Notes on an Antibody Fv Against a Charged and Aromatic Site

The target is a large polyvalent protein associated domain-containing protein from Bacteria, and the sequence used may be one domain of it. Its binding site poses a mixed problem. Acidic residues (Glu39, Glu42, Asp43, Asp57, Asp75) lie among basic ones (Arg60, Arg81, Arg83), with aromatic surfaces at Trp47, Trp71 and Phe77. A binder has to match each charge with its opposite while also covering greasy patches. Structures and outcomes alike are computed here, and nothing has been measured.

Target: MSADGKKKYKIRHAAQQVAQRVKEDYPQVKTEIDFETIEAGEDAYVWITVDTPDLIDDVRAAACNYAGDFWEAEDIFIVPRMR

The binder is an antibody Fv. The prefixes H: and L: mark its heavy and light chains, numbered sequentially along each chain; residues without a prefix belong to the target.

Starting design: VH: EVHLLESGGNLVQPGGSLRLSCAASGFTSPYVIMSWVRQAPGKGLEWVSGVFIKRDYTDYADAVKGRFTITRDNSKNTLYLQMNSLRAEDTAIYYCAKLSKVVPVDGDSSWGQGTLVTVSS VL: DIQMTQSPSSLSASVGDRVTITCQASQDIYNELAWYQQKPGKAPELRIYDASSLFTGVPSRFSGSGSGTDFTFTISSLQPEDIATYYCQQYRKYPFTFGPGTKVDIK

The two are predicted to dock like this:
Amino acid sequence: MSADGKKKYKIRHAAQQVAQRVKEDYPQVKTEIDFETIEAGEDAYVWITVDTPDLIDDVRAAACNYAGDFWEAEDIFIVPRMR
Amino acid sequence: EVHLLESGGNLVQPGGSLRLSCAASGFTSPYVIMSWVRQAPGKGLEWVSGVFIKRDYTDYADAVKGRFTITRDNSKNTLYLQMNSLRAEDTAIYYCAKLSKVVPVDGDSSWGQGTLVTVSS
Amino acid sequence: DIQMTQSPSSLSASVGDRVTITCQASQDIYNELAWYQQKPGKAPELRIYDASSLFTGVPSRFSGSGSGTDFTFTISSLQPEDIATYYCQQYRKYPFTFGPGTKVDIK
Repeated sequence: MSADGKKKYKIRHAAQQVAQRVKEDYPQVKTEIDFETIEAGEDAYVWITVDTPDLIDDVRAAACNYAGDFWEAEDIFIVPRMR
Repeated sequence: EVHLLESGGNLVQPGGSLRLSCAASGFTSPYVIMSWVRQAPGKGLEWVSGVFIKRDYTDYADAVKGRFTITRDNSKNTLYLQMNSLRAEDTAIYYCAKLSKVVPVDGDSSWGQGTLVTVSS
Repeated sequence: DIQMTQSPSSLSASVGDRVTITCQASQDIYNELAWYQQKPGKAPELRIYDASSLFTGVPSRFSGSGSGTDFTFTISSLQPEDIATYYCQQYRKYPFTFGPGTKVDIK
């Protein structure tokens, strides 16, 4: 496995963990992981669909906190995206 | 709270150079893109350049590519805009702004007060 | 580059009126759209982010909607302190372009 392959695996794992932790705290949301539409400097998106508009800011804050663990520990930038 | 303070605006002749500074106090999010945004007299806002703070990724509007360079001094939390080959159409108030693709719940969107650049004979 | 347009370029309305401003992107920007208020002589201030999310401390009379390429900013009951120019900005793709602005005045 190349160094790039190991980095991609870590990025996928981080994105999956962020999505899972969000769903554990907010079981009503739906998530989708996206490696295709990212911009320079971003590693992955976690798209989060929240049917309850009142919860959007709380869900975003939680997702950002979870993503922050991978930024600090791994230098992996998972970007939560709300829709 | 993040406070942004621009300086370095001046009157300069066409073809001249000027360096703008933006002093920042504190950053609260890894998703911050520090930007320069300008506004010509009586005109709208125009994004000029930005840097993704944690990755040192920079980009520029087409109108300024090759003439302007955005840099930063990590030790001073200071953003710079080096402006070369200035033209009359570069006359504007230049704002330093904290922009983010992800706005944290407790974060703010901050703009400085602006610094005036006048390019005139 | 993603081009942004706004409509109308200016408007005048009475206190209490509902004001609607539209913004259109030249390509899909999902919900990565902000609305700024700029009062004369002042720096712009964020009002709406992610198309429809109200920024902290912003009065509830301000709202935003839309996704993709078509977006709307609404002031449900115009107040005297809302006299300003309003700009949309996309942050989907560099350069993070602004709309041309909409000037809002009181009759």

In the modelled starting complex, H:Lys101 pairs with Glu42, H:Arg55 with Asp43, L:Glu32 with Arg81 and L:Asp50 with Arg60. H:Pro30 and H:Lys54 lie against Trp71, and L:Tyr30 covers Trp47. Each trial changes the best design so far, which at first is this one.

Trial 1 puts leucine in place of H:Lys101 and serine in place of L:Tyr30. Computed scoring of the pair places it below the best design so far, which stands. H:Lys101, in CDR-H3, forms a salt bridge with Glu42 but also sits near the like charge of Arg81. L:Tyr30, in CDR-L1, packs against Trp47. The model gives no dependable placement for either new residue. Leucine cannot pair with an acid and serine offers little surface to an aromatic ring, so either loss may contribute.

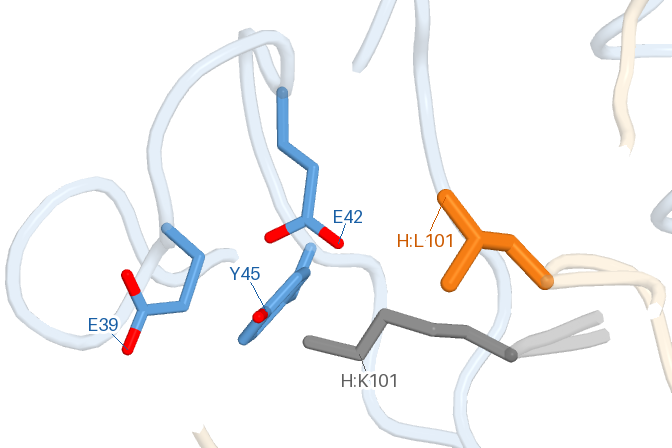
Leucine in place of H:Lys101, laid onto the earlier design's pose, near target Glu39, Glu42 and Tyr45; the old side chain is gray, the new one orange and the target blue. Here and below, any dashes link polar atoms that lie close in one sampled model; the discussion ignores those that don't recur across predictions.

Trial 2 puts tryptophan in place of H:Lys101 and methionine in place of L:Tyr30. Compared with the best design so far, this pair is predicted to reduce affinity for the target, and it is not carried forward. The same contacts are at stake: the charge pairing with Glu42 and the packing on Trp47. Both newcomers are large and largely nonpolar, yet neither is placed with confidence. Tryptophan's bulk probably does not make up for lysine's missing charge, though the two changes cannot be separated.

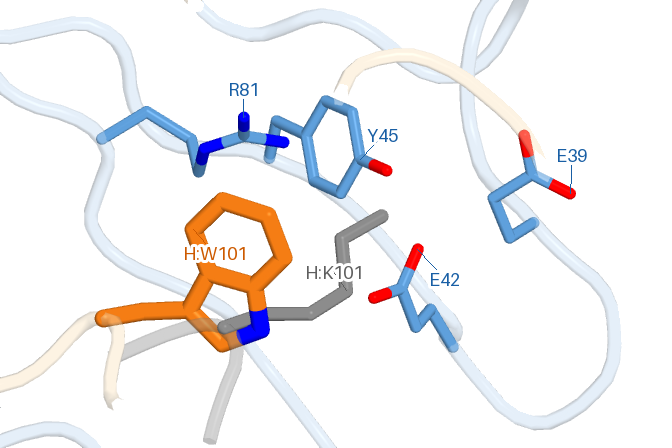
Tryptophan in place of H:Lys101, with target Glu39, Glu42, Tyr45 and Arg81.

Trial 3 puts leucine in place of H:Arg55. Binding with this change is predicted to worsen, so the best design so far is kept. H:Arg55, in CDR-H2, makes a salt bridge with Asp43, and its side chain hydrogen-bonds to the backbone of Asp75. Leucine can do neither, and its own position is uncertain. The likely reason for the loss is the missing positive charge beside acidic residues.

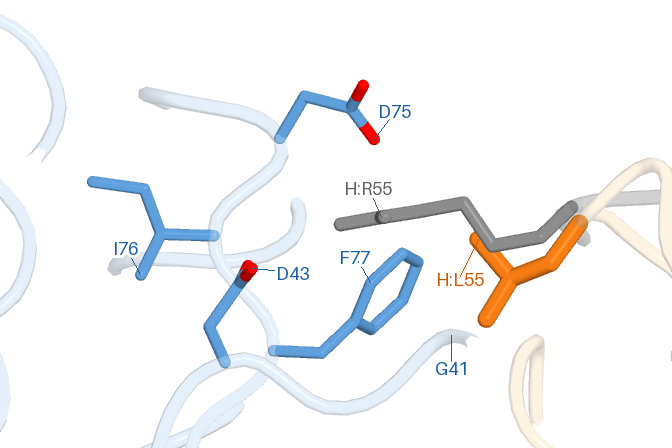
Leucine in place of H:Arg55, laid onto the earlier design's pose, near target Gly41, Asp43, Asp75, Ile76 and Phe77.

Trial 4 puts glycine in place of H:Lys101. Introduced into the best design so far, the change is predicted to produce a loss in binding, and it is dropped. Here L:Tyr30 is untouched, so the result belongs to position 101 alone. Glycine has no side chain with which to reach Glu42, and the model does not settle its contacts. Losing the salt bridge is the plausible cause.

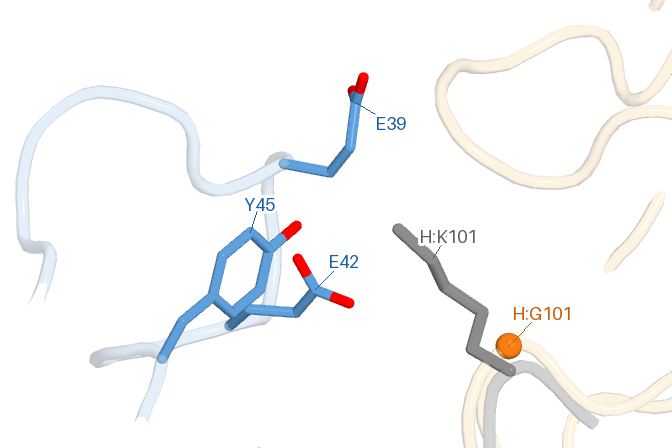
Glycine in place of H:Lys101, with target Glu39, Glu42 and Tyr45.

Trial 5 puts phenylalanine in place of L:Tyr30. The change is predicted to have about no effect on binding, and the best design so far stays as it is. Tyrosine packs on Trp47, and phenylalanine does the same. The two differ only by a hydroxyl group, which seems to matter little here; the aromatic ring is what they share.

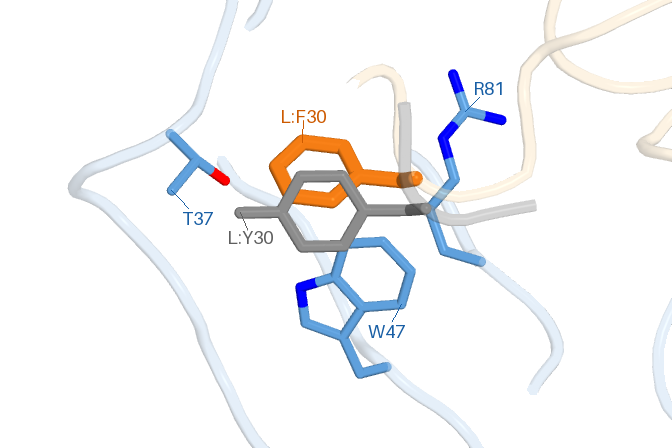
Phenylalanine in place of L:Tyr30, with target Thr37, Trp47 and Arg81.

Trial 6 puts aspartate in place of H:Lys101. Relative to the best design so far, the change makes the predicted interaction with the target weaker, and it is not kept. Aspartate reverses the charge, placing a negative group where lysine paired with Glu42. Arg81 is also nearby and could in principle attract an acid, but the model shows no reliable contact. Repulsion from Glu42 is a reasonable inference.

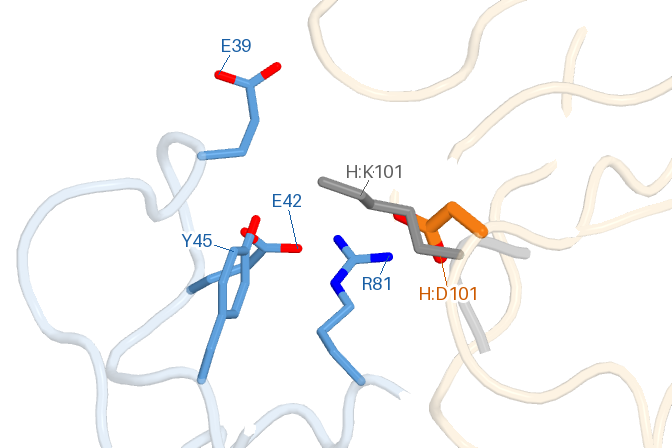
Aspartate in place of H:Lys101, with target Glu39, Glu42, Tyr45 and Arg81.

Trial 7 puts tyrosine in place of H:Phe52. Computed scoring of the change places it above the best design so far, and it is carried forward. In CDR-H2, phenylalanine packs on Gly41. Tyrosine instead hydrogen-bonds to Glu42 and packs on both Glu42 and Phe77. An aromatic ring with a polar group probably suits a spot where an acid and an aromatic residue lie close together. Elsewhere, L:Tyr49 loses its contacts with Arg60, so not everything shifts in the design's favor.

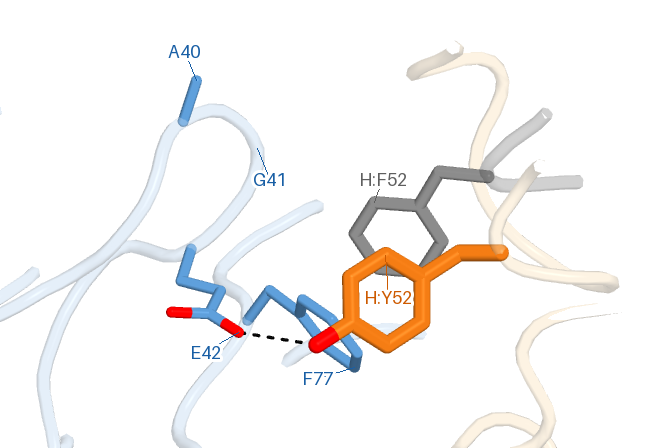
Tyrosine in place of H:Phe52, with target Ala40, Gly41, Glu42 and Phe77.

Trial 8 puts aspartate in place of L:Arg92. Compared with the best design so far, the change is predicted to enhance affinity for the target by a large margin, and it becomes the new best. In CDR-L3, arginine contacts Thr37 and Tyr45 but sits close to Arg81, a like charge. Aspartate gives up those contacts for a salt bridge with Arg81, and its backbone hydrogen-bonds to the same residue. Replacing repulsion with attraction is the likely gain.

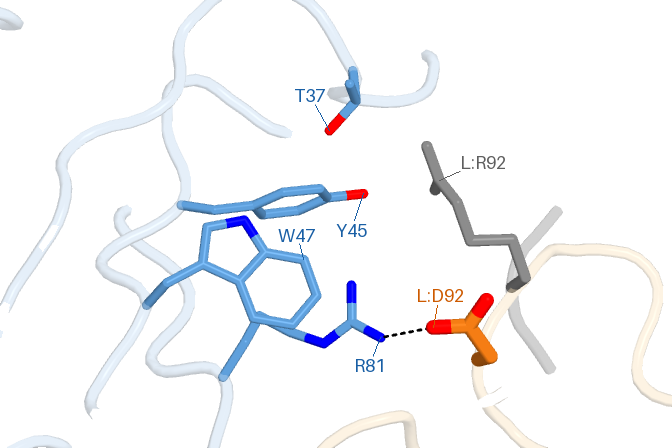
Aspartate in place of L:Arg92, with target Thr37, Tyr45, Trp47 and Arg81.

Trial 9 puts glycine in place of H:Tyr57 and leucine in place of L:Tyr94. Binding with the pair is predicted to improve, and both changes are carried forward. H:Tyr57, in CDR-H2, packs on Ala40 and Gly41, while glycine only grazes them. In CDR-L3, leucine keeps the packing on Glu39 and the hydrogen bond from the binder's backbone to that residue. The direct contacts therefore do not explain the gain. H:Arg55 now also packs on Trp71, but neither change can be given the credit.

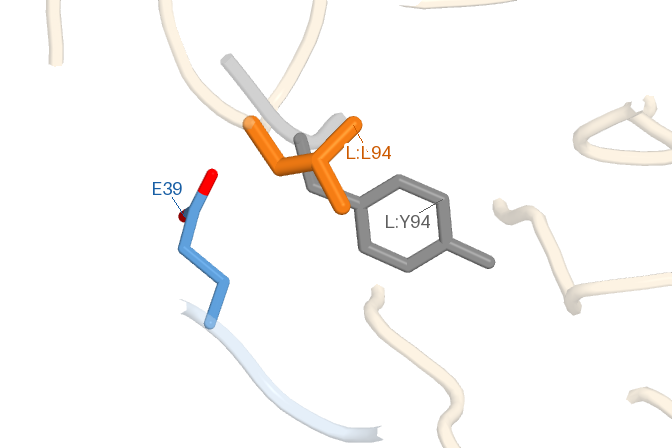
Leucine in place of L:Tyr94, with target Glu39.

Trial 10 puts isoleucine in place of H:Thr58. Introduced into the best design so far, the change is predicted to produce about no net change in binding, and it is not adopted. Threonine, in CDR-H2, only skims Ala40, and isoleucine has no steady contact with the target. A residue at the margin of the interface has little to lose.

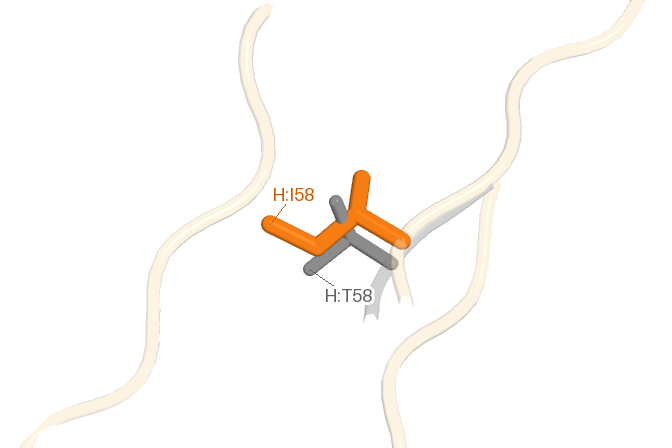
Isoleucine in place of H:Thr58, with no target residue close enough to be drawn.

Trial 11 puts serine in place of H:Pro30. The change is predicted to have practically no effect on binding, and the best design so far remains. Proline, in CDR-H1, packs on Trp71; the smaller serine makes only slight contact with Trp71 and Phe77. The packing lost here seems to carry little weight.

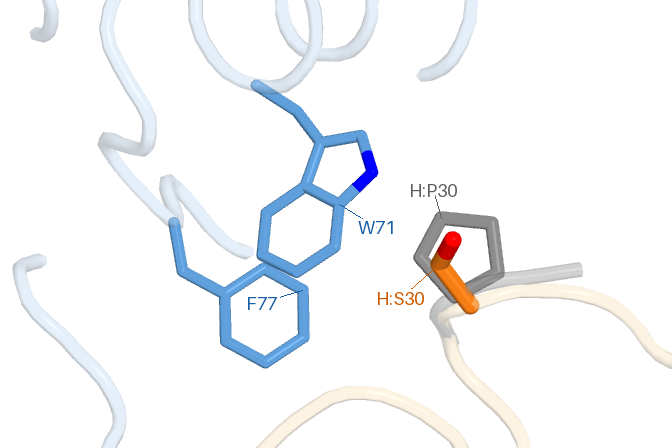
Serine in place of H:Pro30, with target Trp71 and Phe77.

Trial 12 puts tryptophan in place of L:Asp92 and histidine in place of L:Leu94. Relative to the best design so far, the pair makes the predicted interaction neither clearly stronger nor weaker, and it is not carried forward. Tryptophan loses the salt bridge with Arg81 but packs on Trp47, and the backbone hydrogen bond to Arg81 remains. Histidine keeps leucine's contacts with Glu39. Aromatic packing may offset the lost charge pairing.

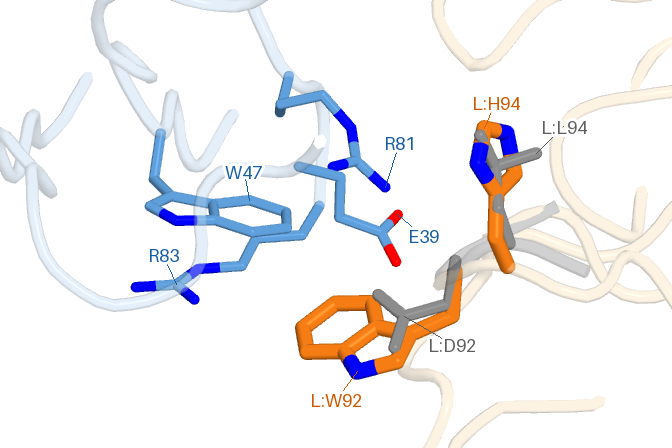
Tryptophan in place of L:Asp92 and histidine in place of L:Leu94, with target Glu39, Trp47, Arg81 and Arg83.

Trial 13 puts isoleucine in place of H:Lys54 and arginine in place of L:Asn31. Computed scoring of the pair places it above the best design so far, and both changes are kept. H:Lys54, in CDR-H2, packs on Trp71; isoleucine packs on Trp71 and Phe77. L:Asn31, in CDR-L1, packs on Arg83, whereas arginine packs on Ile56. A nonpolar side chain plausibly suits the aromatic pair better than lysine, but the trial does not show which change matters.

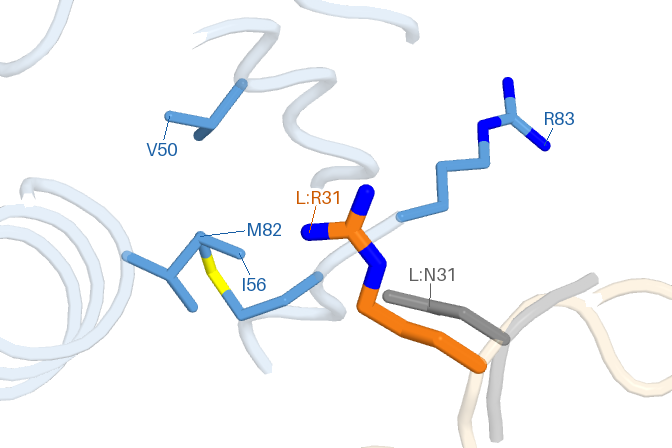
Arginine in place of L:Asn31, with target Val50, Ile56, Met82 and Arg83.

Trial 14 puts leucine in place of H:Val103. Compared with the best design so far, the change is predicted to roughly preserve affinity for the target, and it is left out. Valine, in CDR-H3, hardly meets Arg60; leucine gains a backbone hydrogen bond to it. The two side chains are similarly nonpolar, and the extra bond brings no visible benefit.

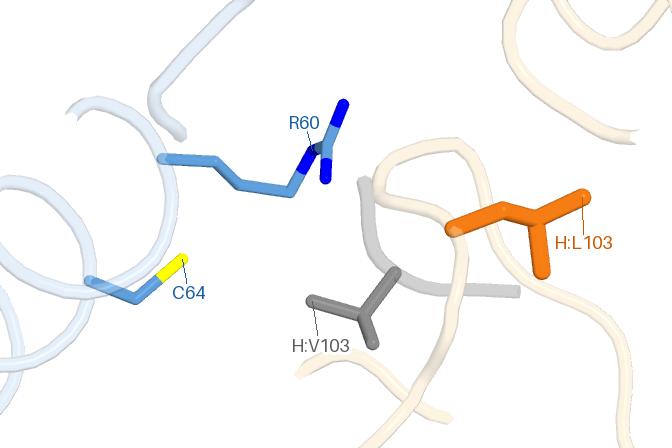
Leucine in place of H:Val103, with target Arg60 and Cys64.

Trial 15 puts glycine in place of H:Val102. Binding with this change is predicted to worsen by a large margin, so the best design so far stands. Valine, in CDR-H3, packs on Arg60, while glycine makes only faint contact with Arg60 and Pro80. Its neighbor H:Lys101 also loses its packing on Arg81. The missing side chain is the likely root of the loss.

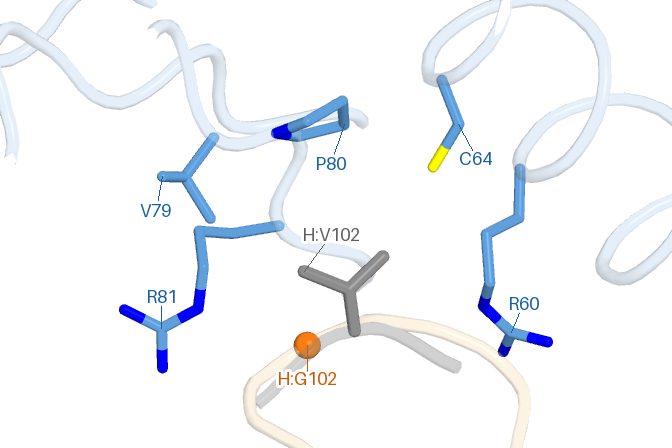
Glycine in place of H:Val102, with target Arg60, Cys64, Val79, Pro80 and Arg81.

Trial 16 puts threonine in place of H:Tyr31 and tyrosine in place of H:Arg55. Introduced into the best design so far, the pair is predicted to produce a large loss in binding, and it is rejected. H:Tyr31, in CDR-H1, packs on Cys64, Phe77, Val79 and Pro80 and hydrogen-bonds to the backbone of Ile78; threonine packs only on Trp71. The new tyrosine still packs on Phe77 but cannot form salt bridges with Asp43 and Asp75. Both losses may count, in unknown shares.

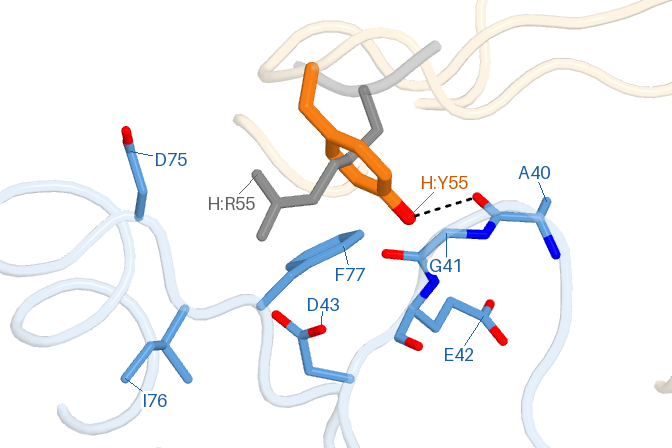
Tyrosine in place of H:Arg55, with target Ala40, Gly41, Glu42, Asp43, Asp75, Ile76 and Phe77.

Trial 17 puts phenylalanine in place of H:Tyr31 and arginine in place of H:Lys101. The pair is predicted to weaken binding, and the best design so far is unchanged. Phenylalanine keeps the packing but loses the hydrogen bond to the backbone of Ile78. Arginine keeps the salt bridges with Glu39 and Glu42. The lost hydrogen bond is a possible cause, though an effect of arginine cannot be excluded.

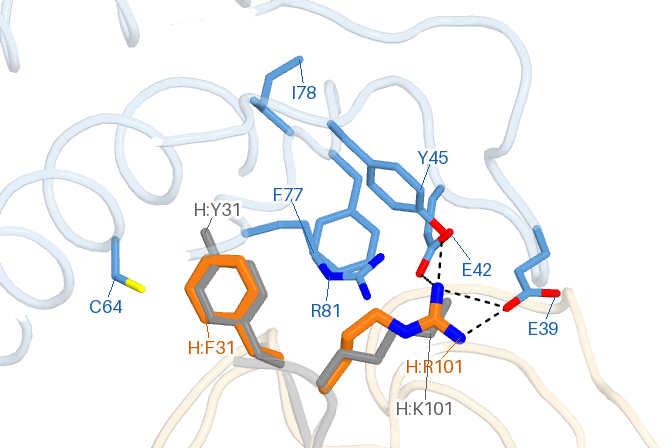
Phenylalanine in place of H:Tyr31 and arginine in place of H:Lys101, with target Glu39, Glu42, Tyr45, Cys64, Phe77, Ile78 and Arg81.

The best design overall is the one reached in Trial 13, predicted to bind far better than the start. It carries H:Tyr52, H:Ile54, H:Gly57, L:Arg31, L:Asp92 and L:Leu94.

Final design: VH: EVHLLESGGNLVQPGGSLRLSCAASGFTSPYVIMSWVRQAPGKGLEWVSGVYIIRDGTDYADAVKGRFTITRDNSKNTLYLQMNSLRAEDTAIYYCAKLSKVVPVDGDSSWGQGTLVTVSS VL: DIQMTQSPSSLSASVGDRVTITCQASQDIYRELAWYQQKPGKAPELRIYDASSLFTGVPSRFSGSGSGTDFTFTISSLQPEDIATYYCQQYDKLPFTFGPGTKVDIK

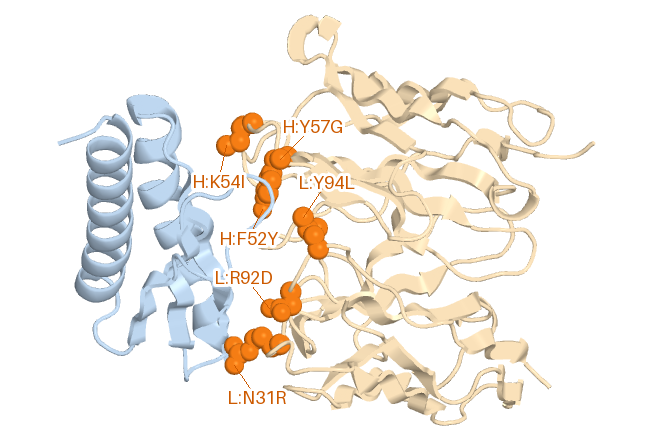
The whole final complex, with the target pale blue, the binder pale orange and the side chains that differ from the start shown as orange spheres.

What does this target want from a binder? The predictions favor a positive charge at H:55, facing Asp43 and Asp75, and lysine at H:101, facing Glu39 and Glu42. At H:101, nonpolar, absent and negative side chains all fare worse, and arginine remains unresolved because it was tried only alongside another change. H:102 needs a real side chain such as valine, not glycine. H:31 appears to favor tyrosine, which combines packing with a hydrogen bond, although both replacements there came with a second change. Tyrosine at H:52 suits the spot between Glu42 and Phe77.

On the light chain, an aromatic residue at L:30 suits Trp47. At L:92, the predictions favor avoiding a positive charge near Arg81; aspartate does well, and tryptophan appears tolerable. Isoleucine at H:54, arginine at L:31, glycine at H:57 and leucine at L:94 belong to the best design, but their separate worth is untested. H:30, H:58 and H:103 tolerate the changes tried, so they are weaker places to look for gains. The broad lesson is to match charges first, cover the aromatic surfaces with nonpolar or aromatic side chains, and avoid emptying positions that fill the center of the interface.